Client: My target is the Fe-S protein YdhL, of the DUF1289 family, from Pseudomonadaceae.

Target sequence: MSIRSINTPCIGLCSTVYGDLVCRGCKRFHHEVVGWNAQNILEQQRIRQRLDDLLVQAMQSRFQIFDVSLLQQQLARREMIFHKNRSPYCSAYPLLVKGARFIQRLQAYGLAVVQEHQGKELWVLLTEVDRVFFQSSEIHYQQHCAGLRAVSSDL

Starting minibinder: DEDAADRALLSIIYFEYRRFEYFDPDFVANLDGDDGGDDDDDDDRAALRAAYQQKAQYYRRLYEAVYRRRRARRARRAQ

Predicted structure:
Amino acid sequence: MSIRSINTPCIGLCSTVYGDLVCRGCKRFHHEVVGWNAQNILEQQRIRQRLDDLLVQAMQSRFQIFDVSLLQQQLARREMIFHKNRSPYCSAYPLLVKGARFIQRLQAYGLAVVQEHQGKELWVLLTEVDRVFFQSSEIHYQQHCAGLRAVSSDL
Amino acid sequence: DEDAADRALLSIIYFEYRRFEYFDPDFVANLDGDDGGDDDDDDDRAALRAAYQQKAQYYRRLYEAVYRRRRARRARRAQ
């Protein structure tokens, strides 16, 4: 069975319909959301790679993977995909979001919280990862899509 | 600034939505080294899933309302 990374642009919460230049859900640029079905595979892969890179940076601001084998085992137990062609952080994030309420020991997943953020609850950490990811995508929009500025006041 | 306040509120609301929408009651059954769920708990898991779906729907509606408010405010400014 082929496992699909469903690059669903919006889980029903696409904020680009309300005027956001970056979707709060999928973190794509508004023109990427609107034109997704018209983009060829190479364009879609470039968008995926950019989003992966931003997610990895956001995840690394809070987490460190110290044992990829433990992460793979936990993913396998839940029939979730370990993406061999992508950063392990891209597989870790959905696992942590799905289990955020129940995970007691991150160490069993091959993950640790970085020193600066120890003591925070897992859900708080994931909320911060999402916030960093969204903000990073907004900055990239401003840097690469010059001409229109509707990005947050942190610029 | 109302737009900055809405931005902060939307970040919170969006992740609360995800917290309840992505709840997986079977995640517990697959905890570290324990692969079995208790079959007698199927009704309890269904009730919990339904309660979480209700909360997710609440945050979804709140999310949409805040965005609609922001859109209306921006439309008034453009006139």

How does the binder sit?

Consultant: The structures and binding effects here are all computed predictions, not measurements. On binder helix 1, F15 lies against target W123 and L126, while R7 and R18 form salt bridges with target E138 and D130, respectively. Helix 2 sets F27 among target R78, L95 and F102. Helix 3 brings Y63 to target L13, and Y67 and R70 to target Y18 and D20.

Client: What does Y22→Q/Y52→F do?

Consultant: Predicted binding is about the same, so the start remains the running best. Glutamine gives up the ring's packing against target I11 and V97. F52 still rests on target R101 but lacks the hydroxyl to hydrogen-bond with it. Both lost interactions seem dispensable here.

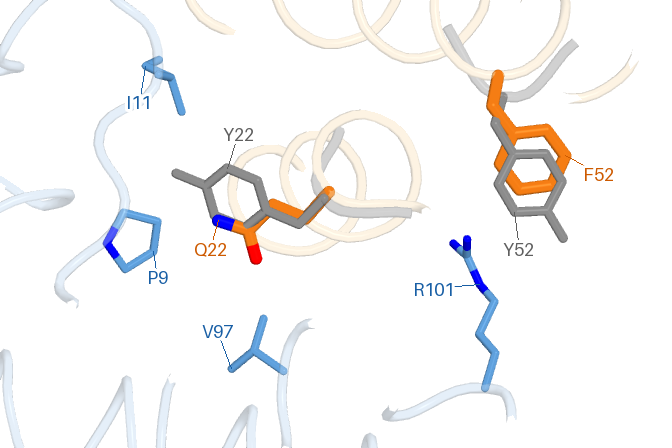
Y22→Q/Y52→F near target I11, V97 and R101, with old side chains gray, new ones orange and target residues blue. Here and below, any dashes link polar atoms that lie close in one sampled model; the text goes by what most predictions agree on, which may be fewer bonds.

Client: And R7→K/F15→I?

Consultant: That candidate ranks worse. K7 loses the salt bridge to target E138. Where F15 spans target W123, L126, T127 and D130, the smaller, branched isoleucine reaches only T127. Either loss could be responsible.

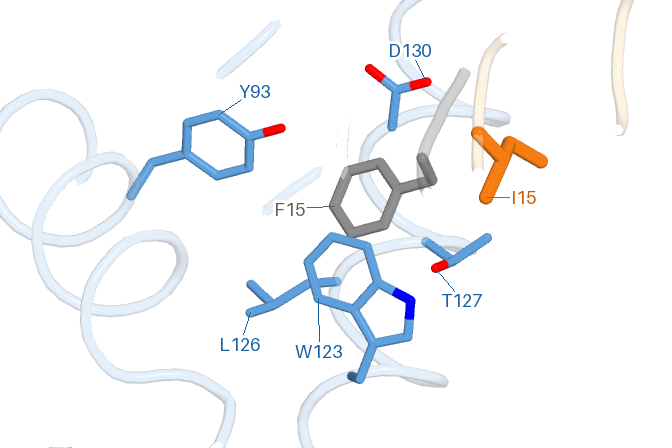
F15→I beside target W123, L126, T127 and D130.

Client: How about F23→W/Y52→M?

Consultant: Predicted affinity is essentially unchanged, and neither substitution is kept. In the binder's loop, F23 leans on target R101 and F102, whereas tryptophan only grazes them. M52 loses hold of target R101. New contacts elsewhere, including Y63 against target Y18, may compensate.

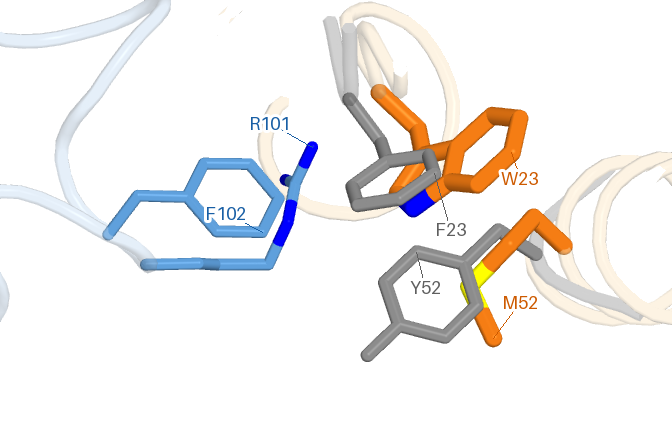
F23→W/Y52→M with target R101 and F102.

Client: What happens with R7→K/I12→K/R70→E?

Consultant: Predicted binding is weaker. This time K7 keeps the bridge to target E138, and position 12 has no lasting contact either way. E70 loses arginine's salt bridge to target D20 and its hydrogen bond to the target Y18 backbone. Placing one acid near another is a plausible cost.

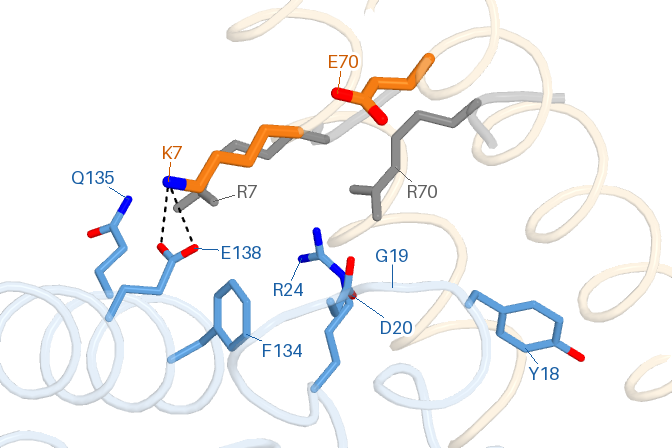
R7→K/R70→E with target Y18, D20 and E138.

Client: And F15→W/L31→V/R70→Y?

Consultant: Together they are predicted to impair binding. W15 covers the same target residues as phenylalanine. However, V31 loses a backbone hydrogen bond to target R77, and uncharged Y70 holds neither target Y18 nor D20, so those two are the likelier causes.

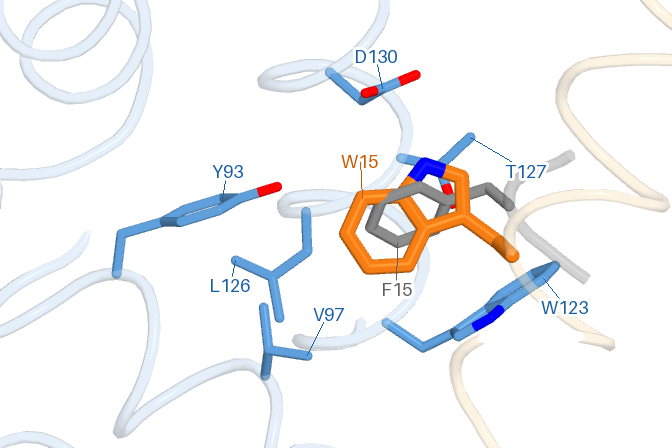
F15→W beside target W123, L126, T127 and D130.

Client: What about R18→D/Y22→V?

Consultant: It ranks far worse. The binder cannot be placed reliably, so there are no new contacts to read. R18 normally hydrogen-bonds to target Y93 and pairs with target D130, which aspartate would probably repel. Valine also removes the ring lying on target I11 and V97, though the earlier glutamine suggests that is tolerable.

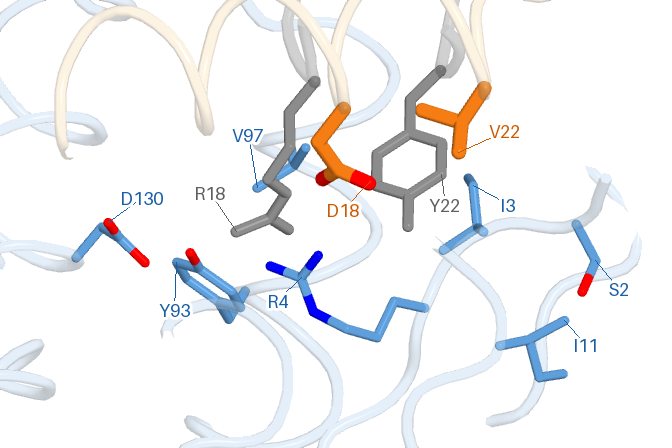
R18→D/Y22→V with target I11, Y93, V97 and D130.

Client: How does R19→V/N30→S fare?

Consultant: Predicted binding is stronger, making this the running best. R19 sits near the like charge of target R101; valine removes that charge and nestles against target A100, while binder E16 gains a salt bridge to R101. S30 hydrogen-bonds to target R78, which asparagine only brushes. Either change may help, even though R18 loses its bridge to target D130.

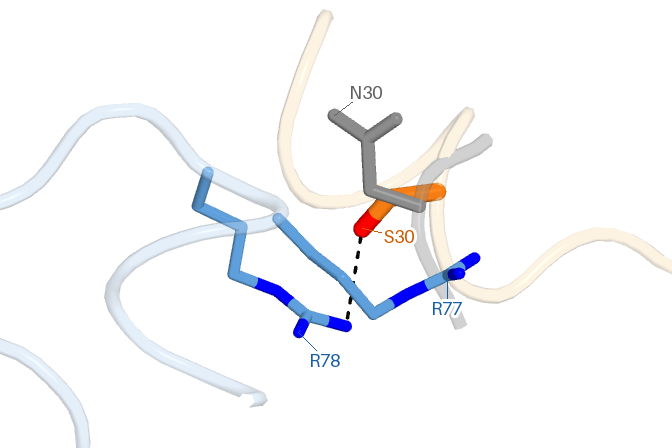
N30→S beside target R77 and R78.

Client: From there, R18→F/R60→Y/R71→K?

Consultant: Predicted affinity is lower. F18 retains contact with target V97 but cannot make arginine's hydrogen bond to target Y93. Y60 keeps target L13 and loses G12, while position 71 stays unengaged. I suspect position 18, though it is not isolated.

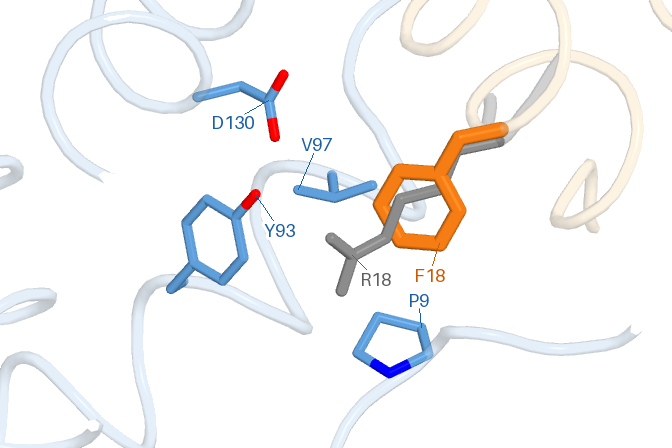
R18→F near target Y93, V97 and D130.

Client: And L31→R/R71→Q?

Consultant: Predicted binding is far weaker. Leucine lies against target F102, whereas arginine only skims that area, and S30 loses its hydrogen bond to target R78. Since position 71 makes no stable contact, the likely problem is trading a hydrophobic side chain for a positive one near target R78.

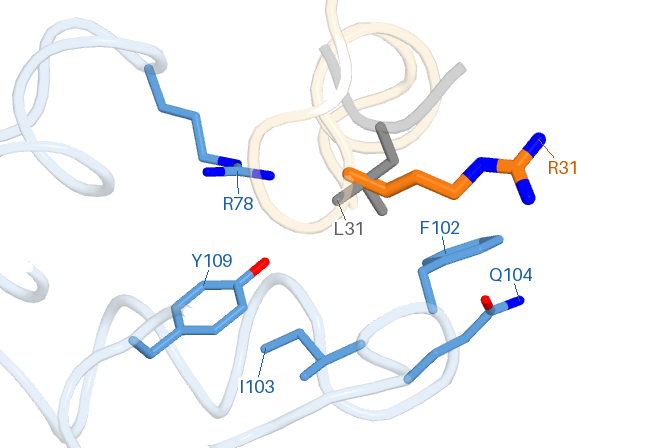
L31→R among target R78, F102, Q104 and Y109.

Client: What does R7→L/S30→A do?

Consultant: This candidate ranks far worse. L7 exchanges the salt bridge with target E138 for packing against target F134. A30 still touches target R78 but has no hydroxyl to bond with it. Nonpolar contact apparently cannot replace these polar interactions together.

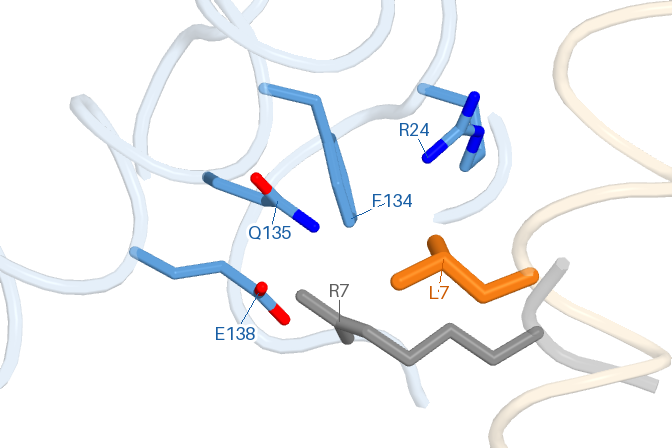
R7→L near target F134 and E138.

Client: How about E16→Y/Y67→H?

Consultant: The pair is predicted to impair binding. Y16 meets target W123 at the expense of the bridge to target R101. The shorter H67 keeps target Y18 but loses tyrosine's hydrogen bonds to target D20 and R24.

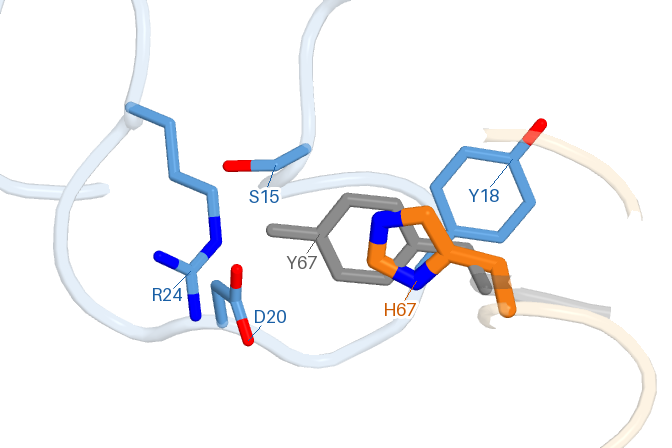
Y67→H with target S15, Y18, D20 and R24.

Client: And S30→L/E64→Q?

Consultant: It ranks about level, so the running best stands. Leucine lacks serine's hydroxyl but lies along target R77 and R78 and hydrogen-bonds to the latter through its backbone, which may compensate. Position 64 hardly reaches the target in either form.

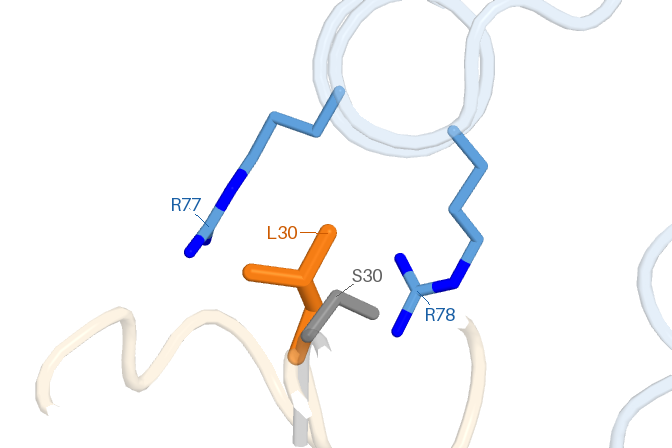
S30→L beside target R77 and R78.

Client: What about V19→I/Y52→K/Y63→I?

Consultant: Predicted affinity barely moves, and nothing is carried forward. I19 loses the packing against target A100, and K52 leaves target F102. I63 stays on target L13 without tyrosine's hydrogen bond to its backbone. The binder shifts, and new bonds from Y14 to the backbone of target L13 and S15 may offset the losses.

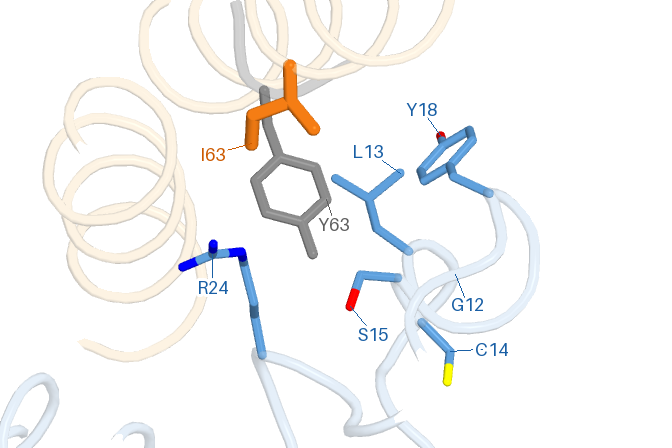
Y63→I near target L13, S15 and Y18.

Client: What happens with A8→E/S11→Y/Y22→F?

Consultant: This candidate ranks better and becomes the running best. E8 forms a salt bridge with target R131, where alanine has no stable contact. Y11 trades serine's hydrogen bond to target R24 for broad packing across target R24, R131 and F134; aromatic rings suit both arginines and other rings. F22 settles against target R4 and I11, whereas Y22 only brushes target K98. The credit cannot be divided.

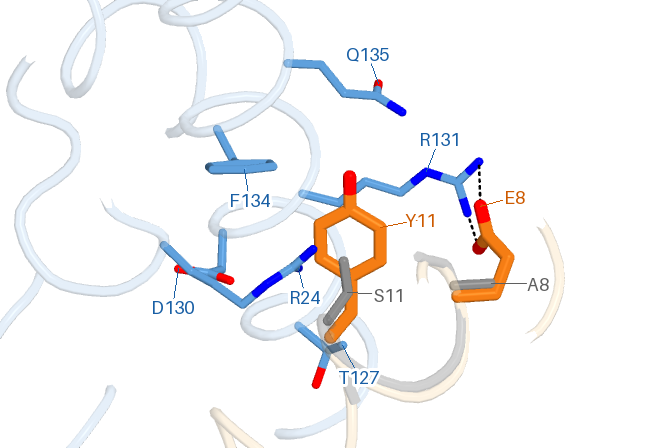
A8→E/S11→Y with target R24, R131 and F134.

Client: From there, F15→I/Y63→I/Y67→H?

Consultant: Predicted binding is weaker. I15 loses target A100 and W123, I63 loses the bond to the target L13 backbone, and H67 bonds to neither target D20 nor R24. Since I63 appears tolerated earlier, the other two are more suspect.

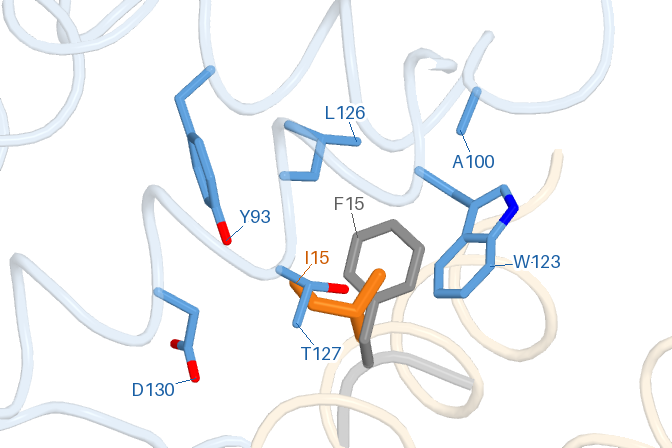
F15→I near target A100, W123 and L126.

Client: And F15→I/E21→Y/Y67→H?

Consultant: It ranks worse. Y21 reaches target I11, which glutamate does not, but I15 again leaves target W123, and H67 again forfeits the bonds to target D20 and R24. Those losses seem to outweigh any gain.

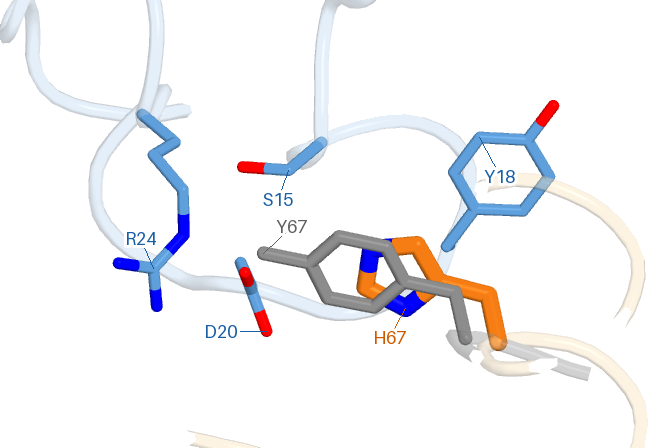
Y67→H beside target Y18, D20 and R24.

Client: How does E21→Y/A51→E fare?

Consultant: It is predicted to improve binding and becomes the running best. Y21 adds a ring against target I11, and Y14 gains a hydrogen bond to the target P9 backbone. Position 51 has no lasting contact before or after, so Y21 is the likelier contributor, though an indirect effect of E51 remains possible.

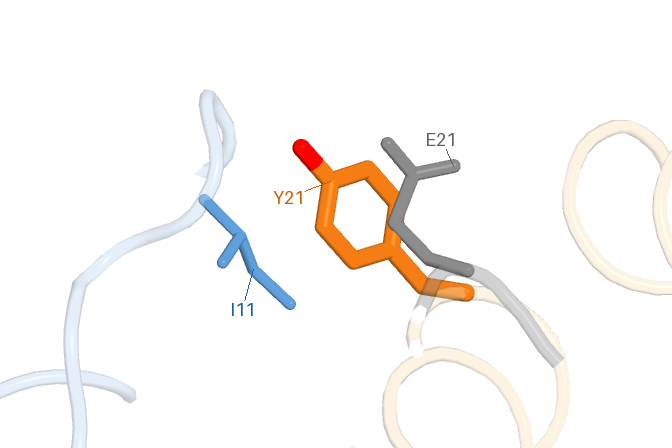
E21→Y beside target I11.

Client: What about V28→L/R70→F?

Consultant: Predicted affinity is far lower. L28 touches target F102 just as valine does. F70 loses both the salt bridge to target D20 and the bond to the target Y18 backbone, as glutamate and tyrosine do, which points to the missing arginine.

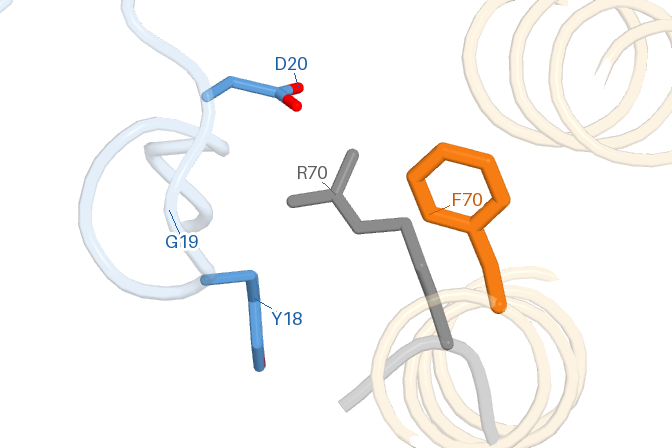
R70→F near target Y18, G19 and D20.

Client: Which design is best overall?

Consultant: The one carrying A8→E/S11→Y/R19→V/E21→Y/Y22→F/N30→S/A51→E. It ranks far better than the start, and its interface is confidently predicted.

Final sequence: DEDAADRELLYIIYFEYRVFYFFDPDFVASLDGDDGGDDDDDDDRAALRAEYQQKAQYYRRLYEAVYRRRRARRARRAQ

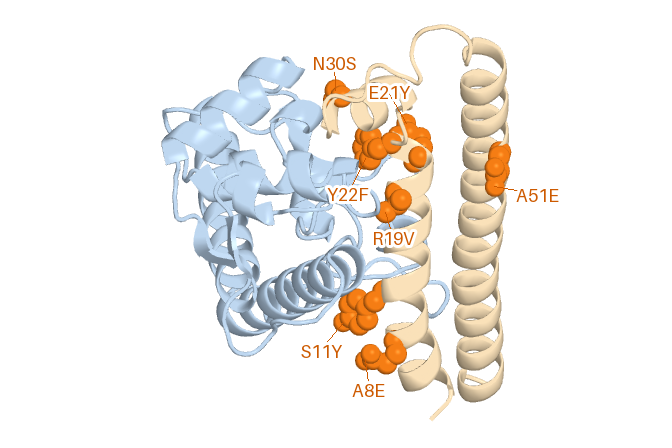
The final complex, with the target pale blue, the binder pale orange and substituted side chains as orange spheres.

Client: So what does this target want from a binder?

Consultant: The substitutions come in groups, so individual roles are inferred. On helix 1, the predictions favor complementary charges: R7 for target E138, E8 for target R131, E16 for target R101, and R18 for target D130, with a hydrogen bond to target Y93. They also favor rings: Y11 across target R24, R131 and F134, F15 on target W123 and L126, and Y21 and F22 around target I11.

On helix 2, they favor hydrophobic L31 against target F102, and a residue at 30 that hydrogen-bonds to target R78. F27 packs broadly but is never varied. On helix 3, they favor Y67 and R70, whose long, polar-tipped side chains both reach target D20. Position 52 is comparatively forgiving.

The predictions argue against placing like charges together, as with an acid at binder 18 or 70 or arginine at 19 or 31. They also discourage shrinking F15 or Y67, and replacing R7, R18 or R70.